Engineer: The target is a bacterial DUF3253 domain-containing protein: MTVAARETALALLASRSPDATVCPSEVARAIAPKEAWRDAMPLVHAAIDGLVEEGQVRLSWKGRPLAVRDGPYRIGRATPPS

The starting antibody Fv is: VH: QVQLQESGPGLVAPSQSLSITCTVSGFSLTNLGVNWVRQPPGKGLEWLGMIYLEGDTSYNSALKSRLSISKDNSKSQVFLKMNSLHTDDTARYYCARVGAGGFDYWGQGTTLTVSS VL: DIVLTQSPASLSASVGETVTITCRASGNINNYLAWYQQKQGKSPQLLVYYASILADGVPSRFSGSGSGTQYSLKINSLQPDDFGSYYCQHGYGSPLTFGGGTKLEIK

Co-folded model of the target and the binder:
Amino acid sequence: MTVAARETALALLASRSPDATVCPSEVARAIAPKEAWRDAMPLVHAAIDGLVEEGQVRLSWKGRPLAVRDGPYRIGRATPPS
Amino acid sequence: QVQLQESGPGLVAPSQSLSITCTVSGFSLTNLGVNWVRQPPGKGLEWLGMIYLEGDTSYNSALKSRLSISKDNSKSQVFLKMNSLHTDDTARYYCARVGAGGFDYWGQGTTLTVSS
Amino acid sequence: DIVLTQSPASLSASVGETVTITCRASGNINNYLAWYQQKQGKSPQLLVYYASILADGVPSRFSGSGSGTQYSLKINSLQPDDFGSYYCQHGYGSPLTFGGGTKLEIK
């Protein structure tokens, strides 16, 4: 479950331009049935926290970096654009 | 089940242009990106480029001036165009899907021979 | 552009042996390294990503390791099905590049 959320988040980011971000609900909708995607949100948040800890992603909200996940966020690449 | 399939002209004369189509199924081009890779006979893999979901592209630095990648999301197709072909462009051309940390699904490839 | 240098270019080994293939990057790629296996006449298959994570269905006798600029693929107890070519590839920024490949042949 957490593995699927982690891999989906990374695949979505890798498919977008280096500056782009992904909403955590996009990850949930990709891994869960249409009617139940909200039930996957706690798993998605946990997976993203792991990716932040590993240094693979960075969080932001309205263009501002977040040091701690506390409220709404978007998922971005940690690697600088080339 | 995820599938990618390349189709192209097979044989093309030097100085002409190449068009190869990658048709995908089992995923949406609105969700996951596709890359192009080629392999000359008996040689290694060479990344050619990709198209991002937003429509922007990224190309191999040495080939950038001759390459164009585009897509049609509604037809589940990605297109590779290469101009000013040389005999050195003879290779098997693959399309491959982006996964979490690499290219997780590949087509079977299509062979291009550039010969007069 | 980041250049990936694989060594050795070719290698002969017997079934049951352990082999190691290396991939050196010209700059730090922060573990964004994948390994692929390509059998004769077939498309490449993803073996390892993020330097050390095995792709789904890959036998545990394969392992990836390394960090920074130096990475390795280790194959324990070679099986007949393991012979073919191996490529590293980085996903750290653009352009993406492959290593030159390592051909693993049966002795």

Where do they meet?

Analyst: All structures and binding changes here are computed predictions, not observations. HC and LC mark the antibody's heavy and light chains, each numbered sequentially.

The site centres on a target helix and the loop after it. HC Ala100, Leu32 and Val98 lie along the helix, from target Glu7 to Ala14. HC Gly33 and Leu53 make backbone hydrogen bonds to target Ser15, while HC Tyr52 and Glu54 cover the loop. The LC reaches target Glu7, Gln56, Thr79 and Ser82.

Engineer: If HC G33H and D56T are made together, would you call the result a stronger or weaker binder?

Analyst: Much weaker, by prediction. HC Gly33 bonds to target Ser15 and HC Asp56 grazes target Ser17, but the variant has no reliable pose. Histidine may crowd the helix end, though this step cannot separate the two mutations.

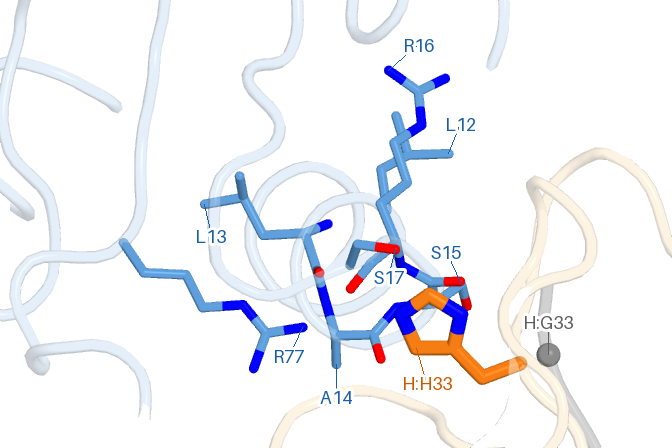
HC G33H near target Ala14, Ser15 and Arg16, with the old side chain gray, the new one orange and target residues blue. Dashes in these pictures mark polar contacts in a single prediction; the discussion ignores those that don't recur across predictions.

Engineer: Does HC Y52E bring about stronger binding than the baseline, our best design so far?

Analyst: No, predicted binding weakens sharply. The tyrosine rests against target Arg16, Ser17 and Pro18, and the glutamate variant cannot be placed with confidence. A negative charge near arginine apparently cannot replace the ring's broad packing surface.

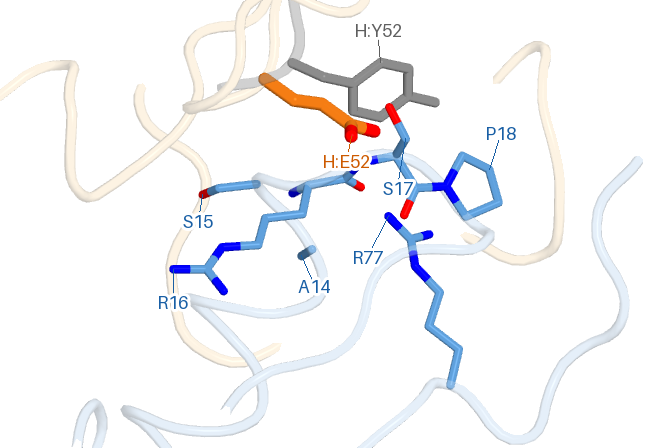
HC Y52E beside target Arg16, Ser17 and Pro18.

Engineer: Could HC N31P with HC A100E give a tighter hold?

Analyst: No, the modelled hold is far looser. HC Asn31 skims target Leu12 and Ser15, and HC Ala100 sits against target Glu7 and Leu10. The new contacts are uncertain. Glutamate could repel target Glu7, or proline could distort the first HC loop.

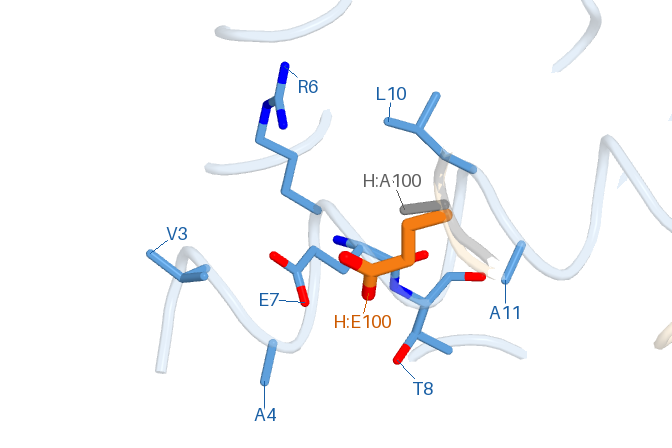
HC A100E near target Glu7, Leu10 and Ala11.

Engineer: Is HC D56S better, worse or the same as the baseline for binding?

Analyst: Far worse in the prediction, with no dependable pose. The aspartate only brushes target Ser17, so its contacts do not explain so large a loss.

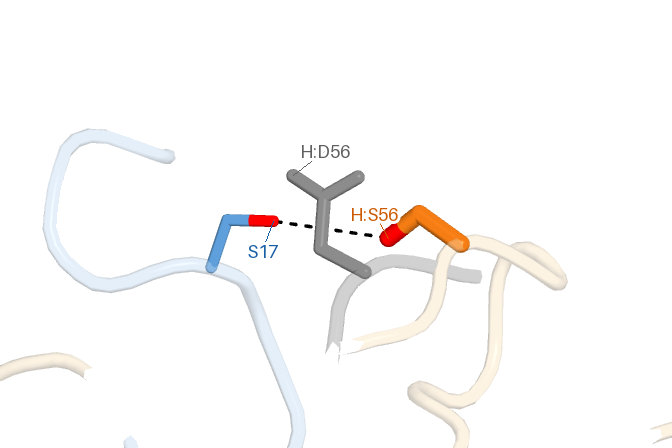
HC D56S beside target Ser17.

Engineer: What would you expect HC Y52L to do to binding strength, if anything?

Analyst: Probably weaken it, as the prediction has it. No clear arrangement replaces the ring's packing on target Arg16 through Pro18. Leucine is hydrophobic but shorter and branched, suggesting that hydrophobicity alone is insufficient here.

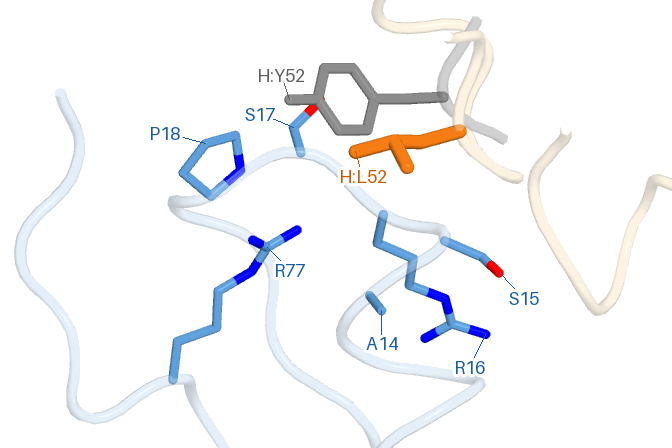
HC Y52L next to target Arg16, Ser17 and Pro18.

Engineer: Does binding rise after HC Y52M and V98P?

Analyst: No, it is predicted to fall steeply. This alters both the ring on the target loop and the valine against target Ala14, leaving the pose unresolved. Methionine lacks a flat face and proline restricts the backbone, so either could be responsible.

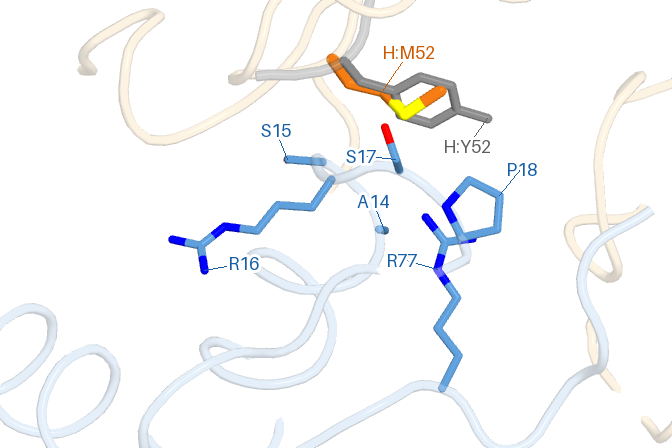
HC Y52M alongside target Arg16, Ser17 and Pro18.

Engineer: With HC L32Y and V98I, would you call the binder stronger or weaker?

Analyst: Much weaker, as computed. HC Leu32 meets target Ala11 and HC Val98 meets target Ala14, whereas the variant finds no convincing fit. Those alanines let the helix sit close, perhaps leaving too little room for one or both larger replacements.

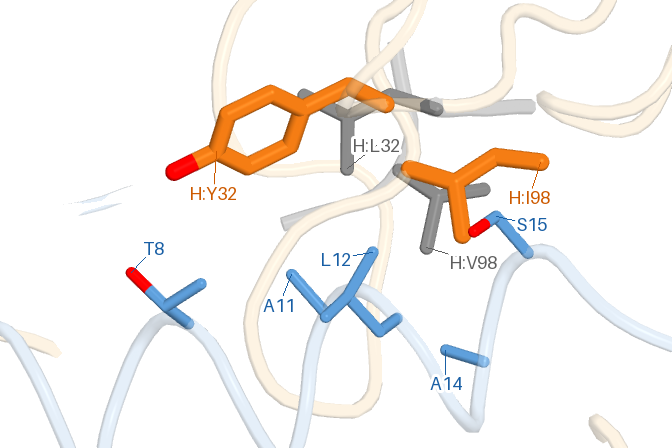
HC L32Y and V98I near target Ala11, Leu12 and Ala14.

Engineer: Does HC L53I bring about stronger binding than the baseline?

Analyst: Yes, much stronger binding is predicted, and this becomes the baseline. Isoleucine keeps the backbone-to-backbone hydrogen bond with target Ser15 and the packing against target Ser15 and Arg16. Next door, HC Tyr52 gains contact with that serine. Branching closer to the backbone may settle this HC loop into a snugger position.

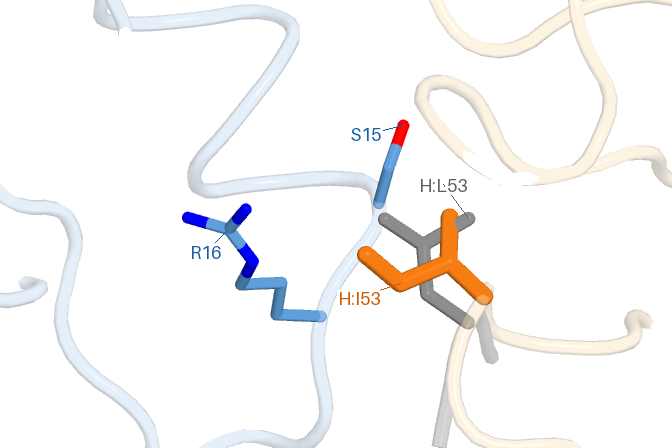
HC L53I beside target Ser15 and Arg16.

Engineer: Could HC A100Y with LC Y50G tighten the hold?

Analyst: No, a far looser hold is expected, with no trustworthy pose. Tyrosine may be too bulky where HC Ala100 meets target Glu7 and Leu10, while glycine removes the LC ring lying against target Gln56. Their separate effects are unknown.

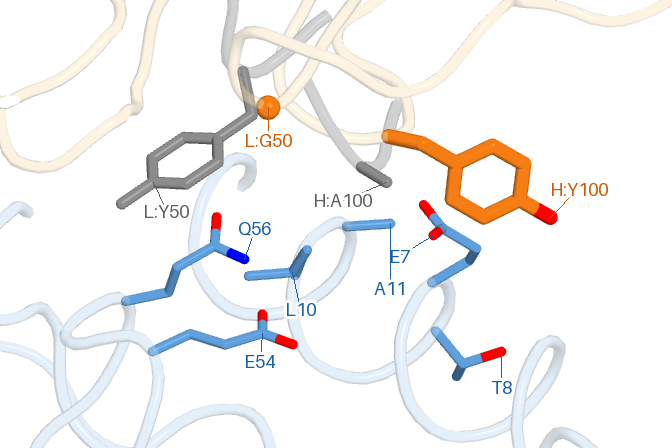
HC A100Y and LC Y50G with target Glu7, Leu10 and Gln56.

Engineer: Is HC N31T with LC I53N better, worse or the same for binding?

Analyst: Better, by prediction, and both carry forward. Before and after, HC position 31 only grazes target Leu12 and Ser15, and LC position 53 only grazes target Arg6. The gain in contact is at LC Tyr49, which now packs against target Glu7. That suggests an indirect adjustment, which cannot be credited to either mutation alone.

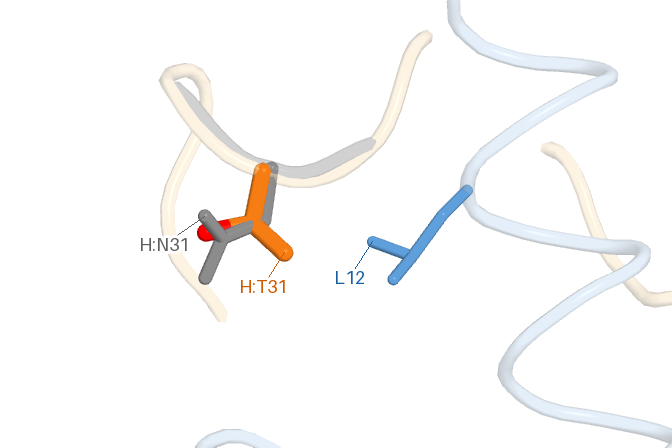
HC N31T near target Leu12.

Engineer: What would you expect from HC I53Q?

Analyst: Weaker binding is the prediction. Glutamine preserves the backbone bond to target Ser15 and the packing on target Ser15 and Arg16, but HC Glu54 loses its packing against target Arg16 and Ser17. A flexible polar side chain may support its neighbour less well than isoleucine does.

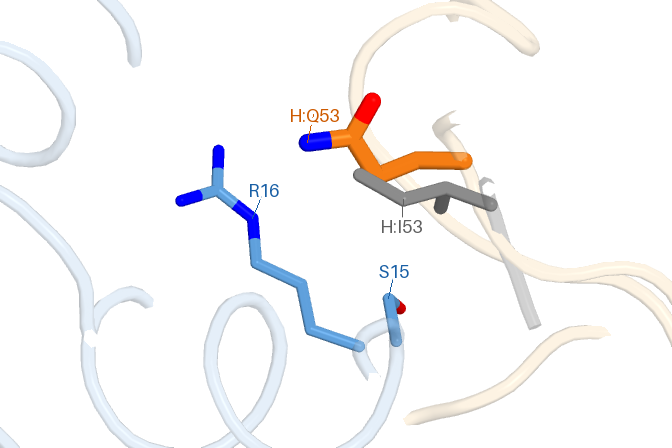
HC I53Q beside target Ser15 and Arg16.

Engineer: Does binding rise after LC G93S?

Analyst: No, computed binding stays about flat, and the baseline keeps glycine. Neither residue makes a lasting target contact in this step, so the added hydroxyl seems to have little to act on.

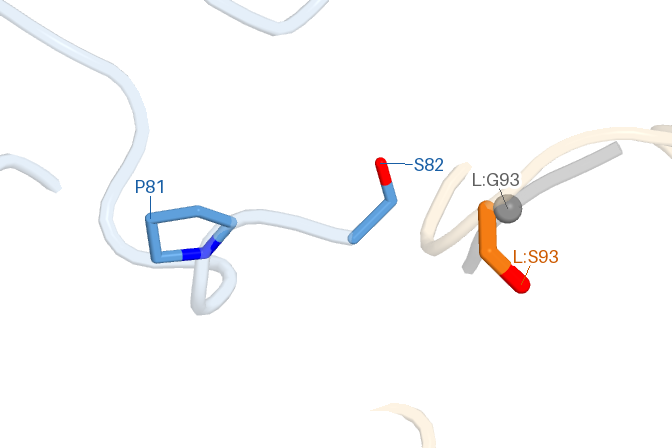
LC G93S with target Pro81 and Ser82.

Engineer: If HC I53Y is made, is the result a stronger or weaker binder?

Analyst: Far weaker, as modelled. Isoleucine fits against target Ser15 and Arg16, while the tyrosine variant has no settled placement. The large ring may not fit where the two backbones come close enough to hydrogen-bond.

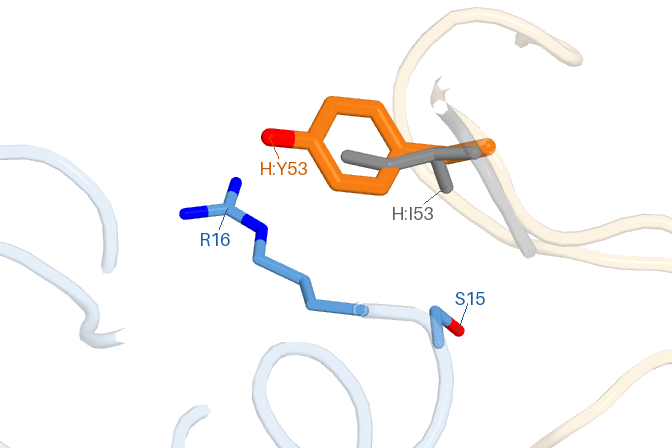
HC I53Y beside target Ser15 and Arg16.

Engineer: Could LC S94G give a tighter hold?

Analyst: Yes, the predicted hold is tighter, and the mutation joins the baseline. By this stage the serine has no stable target contact, and glycine merely brushes target Arg77. However, LC Tyr92 gains a hydrogen bond to the backbone of target Leu10, packing against target Ala14, and a bond from its own backbone to target Arg77. HC Glu54 gives up packing on target Ser17. Glycine's flexibility plausibly lets the LC loop bring its tyrosine into place.

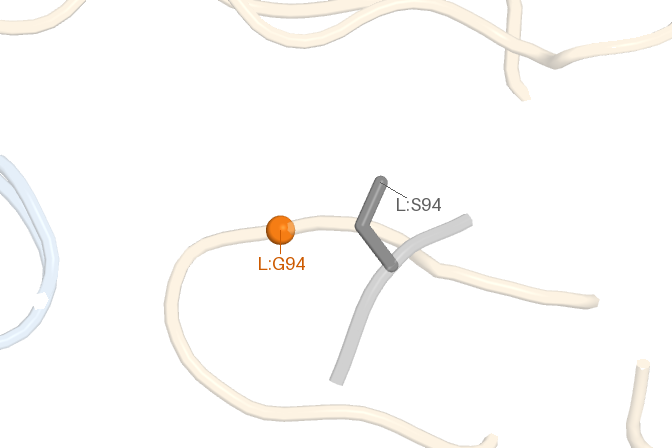
LC S94G, with no target residue close enough to be drawn.

Engineer: Is HC L32F with HC M50R better, worse or the same as the baseline?

Analyst: Far worse for predicted binding. HC Leu32 packs against target Ala11 and Leu12, whereas phenylalanine only skims target Ala11 and Ser15. Arginine loses the methionine's light touch on target Ala14. HC Glu54 regains packing on target Ser17, but LC Tyr92 loses its newly gained contacts. Extra bulk, charge or both may displace the helix from its seat.

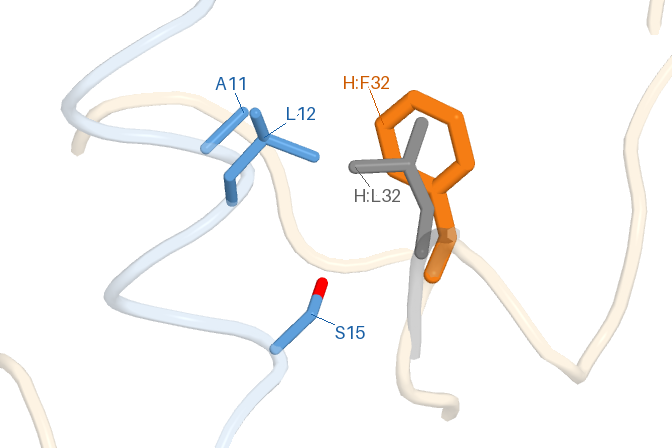
HC L32F near target Ala11, Leu12 and Ser15.

Engineer: Which design comes out best overall?

Analyst: The one carrying HC N31T, HC L53I, LC I53N and LC S94G. It is predicted to bind far better than the start, with a confidently modelled interface. Its sequence is: VH: QVQLQESGPGLVAPSQSLSITCTVSGFSLTTLGVNWVRQPPGKGLEWLGMIYIEGDTSYNSALKSRLSISKDNSKSQVFLKMNSLHTDDTARYYCARVGAGGFDYWGQGTTLTVSS VL: DIVLTQSPASLSASVGETVTITCRASGNINNYLAWYQQKQGKSPQLLVYYASNLADGVPSRFSGSGSGTQYSLKINSLQPDDFGSYYCQHGYGGPLTFGGGTKLEIK

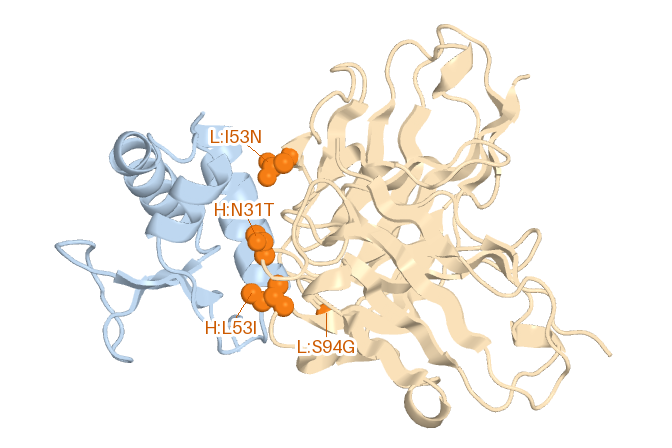
The final complex, with the target pale blue, the binder pale orange and side chains that differ from the start as orange spheres.

Engineer: So what does this target want from a binder?

Analyst: The predictions favor a close fit around target Ser15, with backbone hydrogen bonds from HC Gly33 and Ile53. At HC position 53, compact, hydrophobic isoleucine does better than leucine, glutamine or tyrosine. On the adjoining target loop, they favor the aromatic HC Tyr52 for packing, with HC Glu54 and Asp56 hydrogen-bonding to target Ser17.

Along the helix, they favor modest aliphatic side chains at HC Leu32, Val98 and Ala100. LC tyrosines complete the interface: Tyr49 on target Glu7, Tyr50 on target Gln56, and Tyr92 on target Leu10, Ala14 and Arg77. Glycine at LC position 94 appears to help that last ring engage, and the LC Gly93 backbone also bonds to target Arg77 in the final design.

The predictions argue against trading HC Tyr52 for glutamate or leucine, or HC Asp56 for serine. Added bulk, charge or proline facing the helix also looks best avoided, although that evidence comes from paired mutations.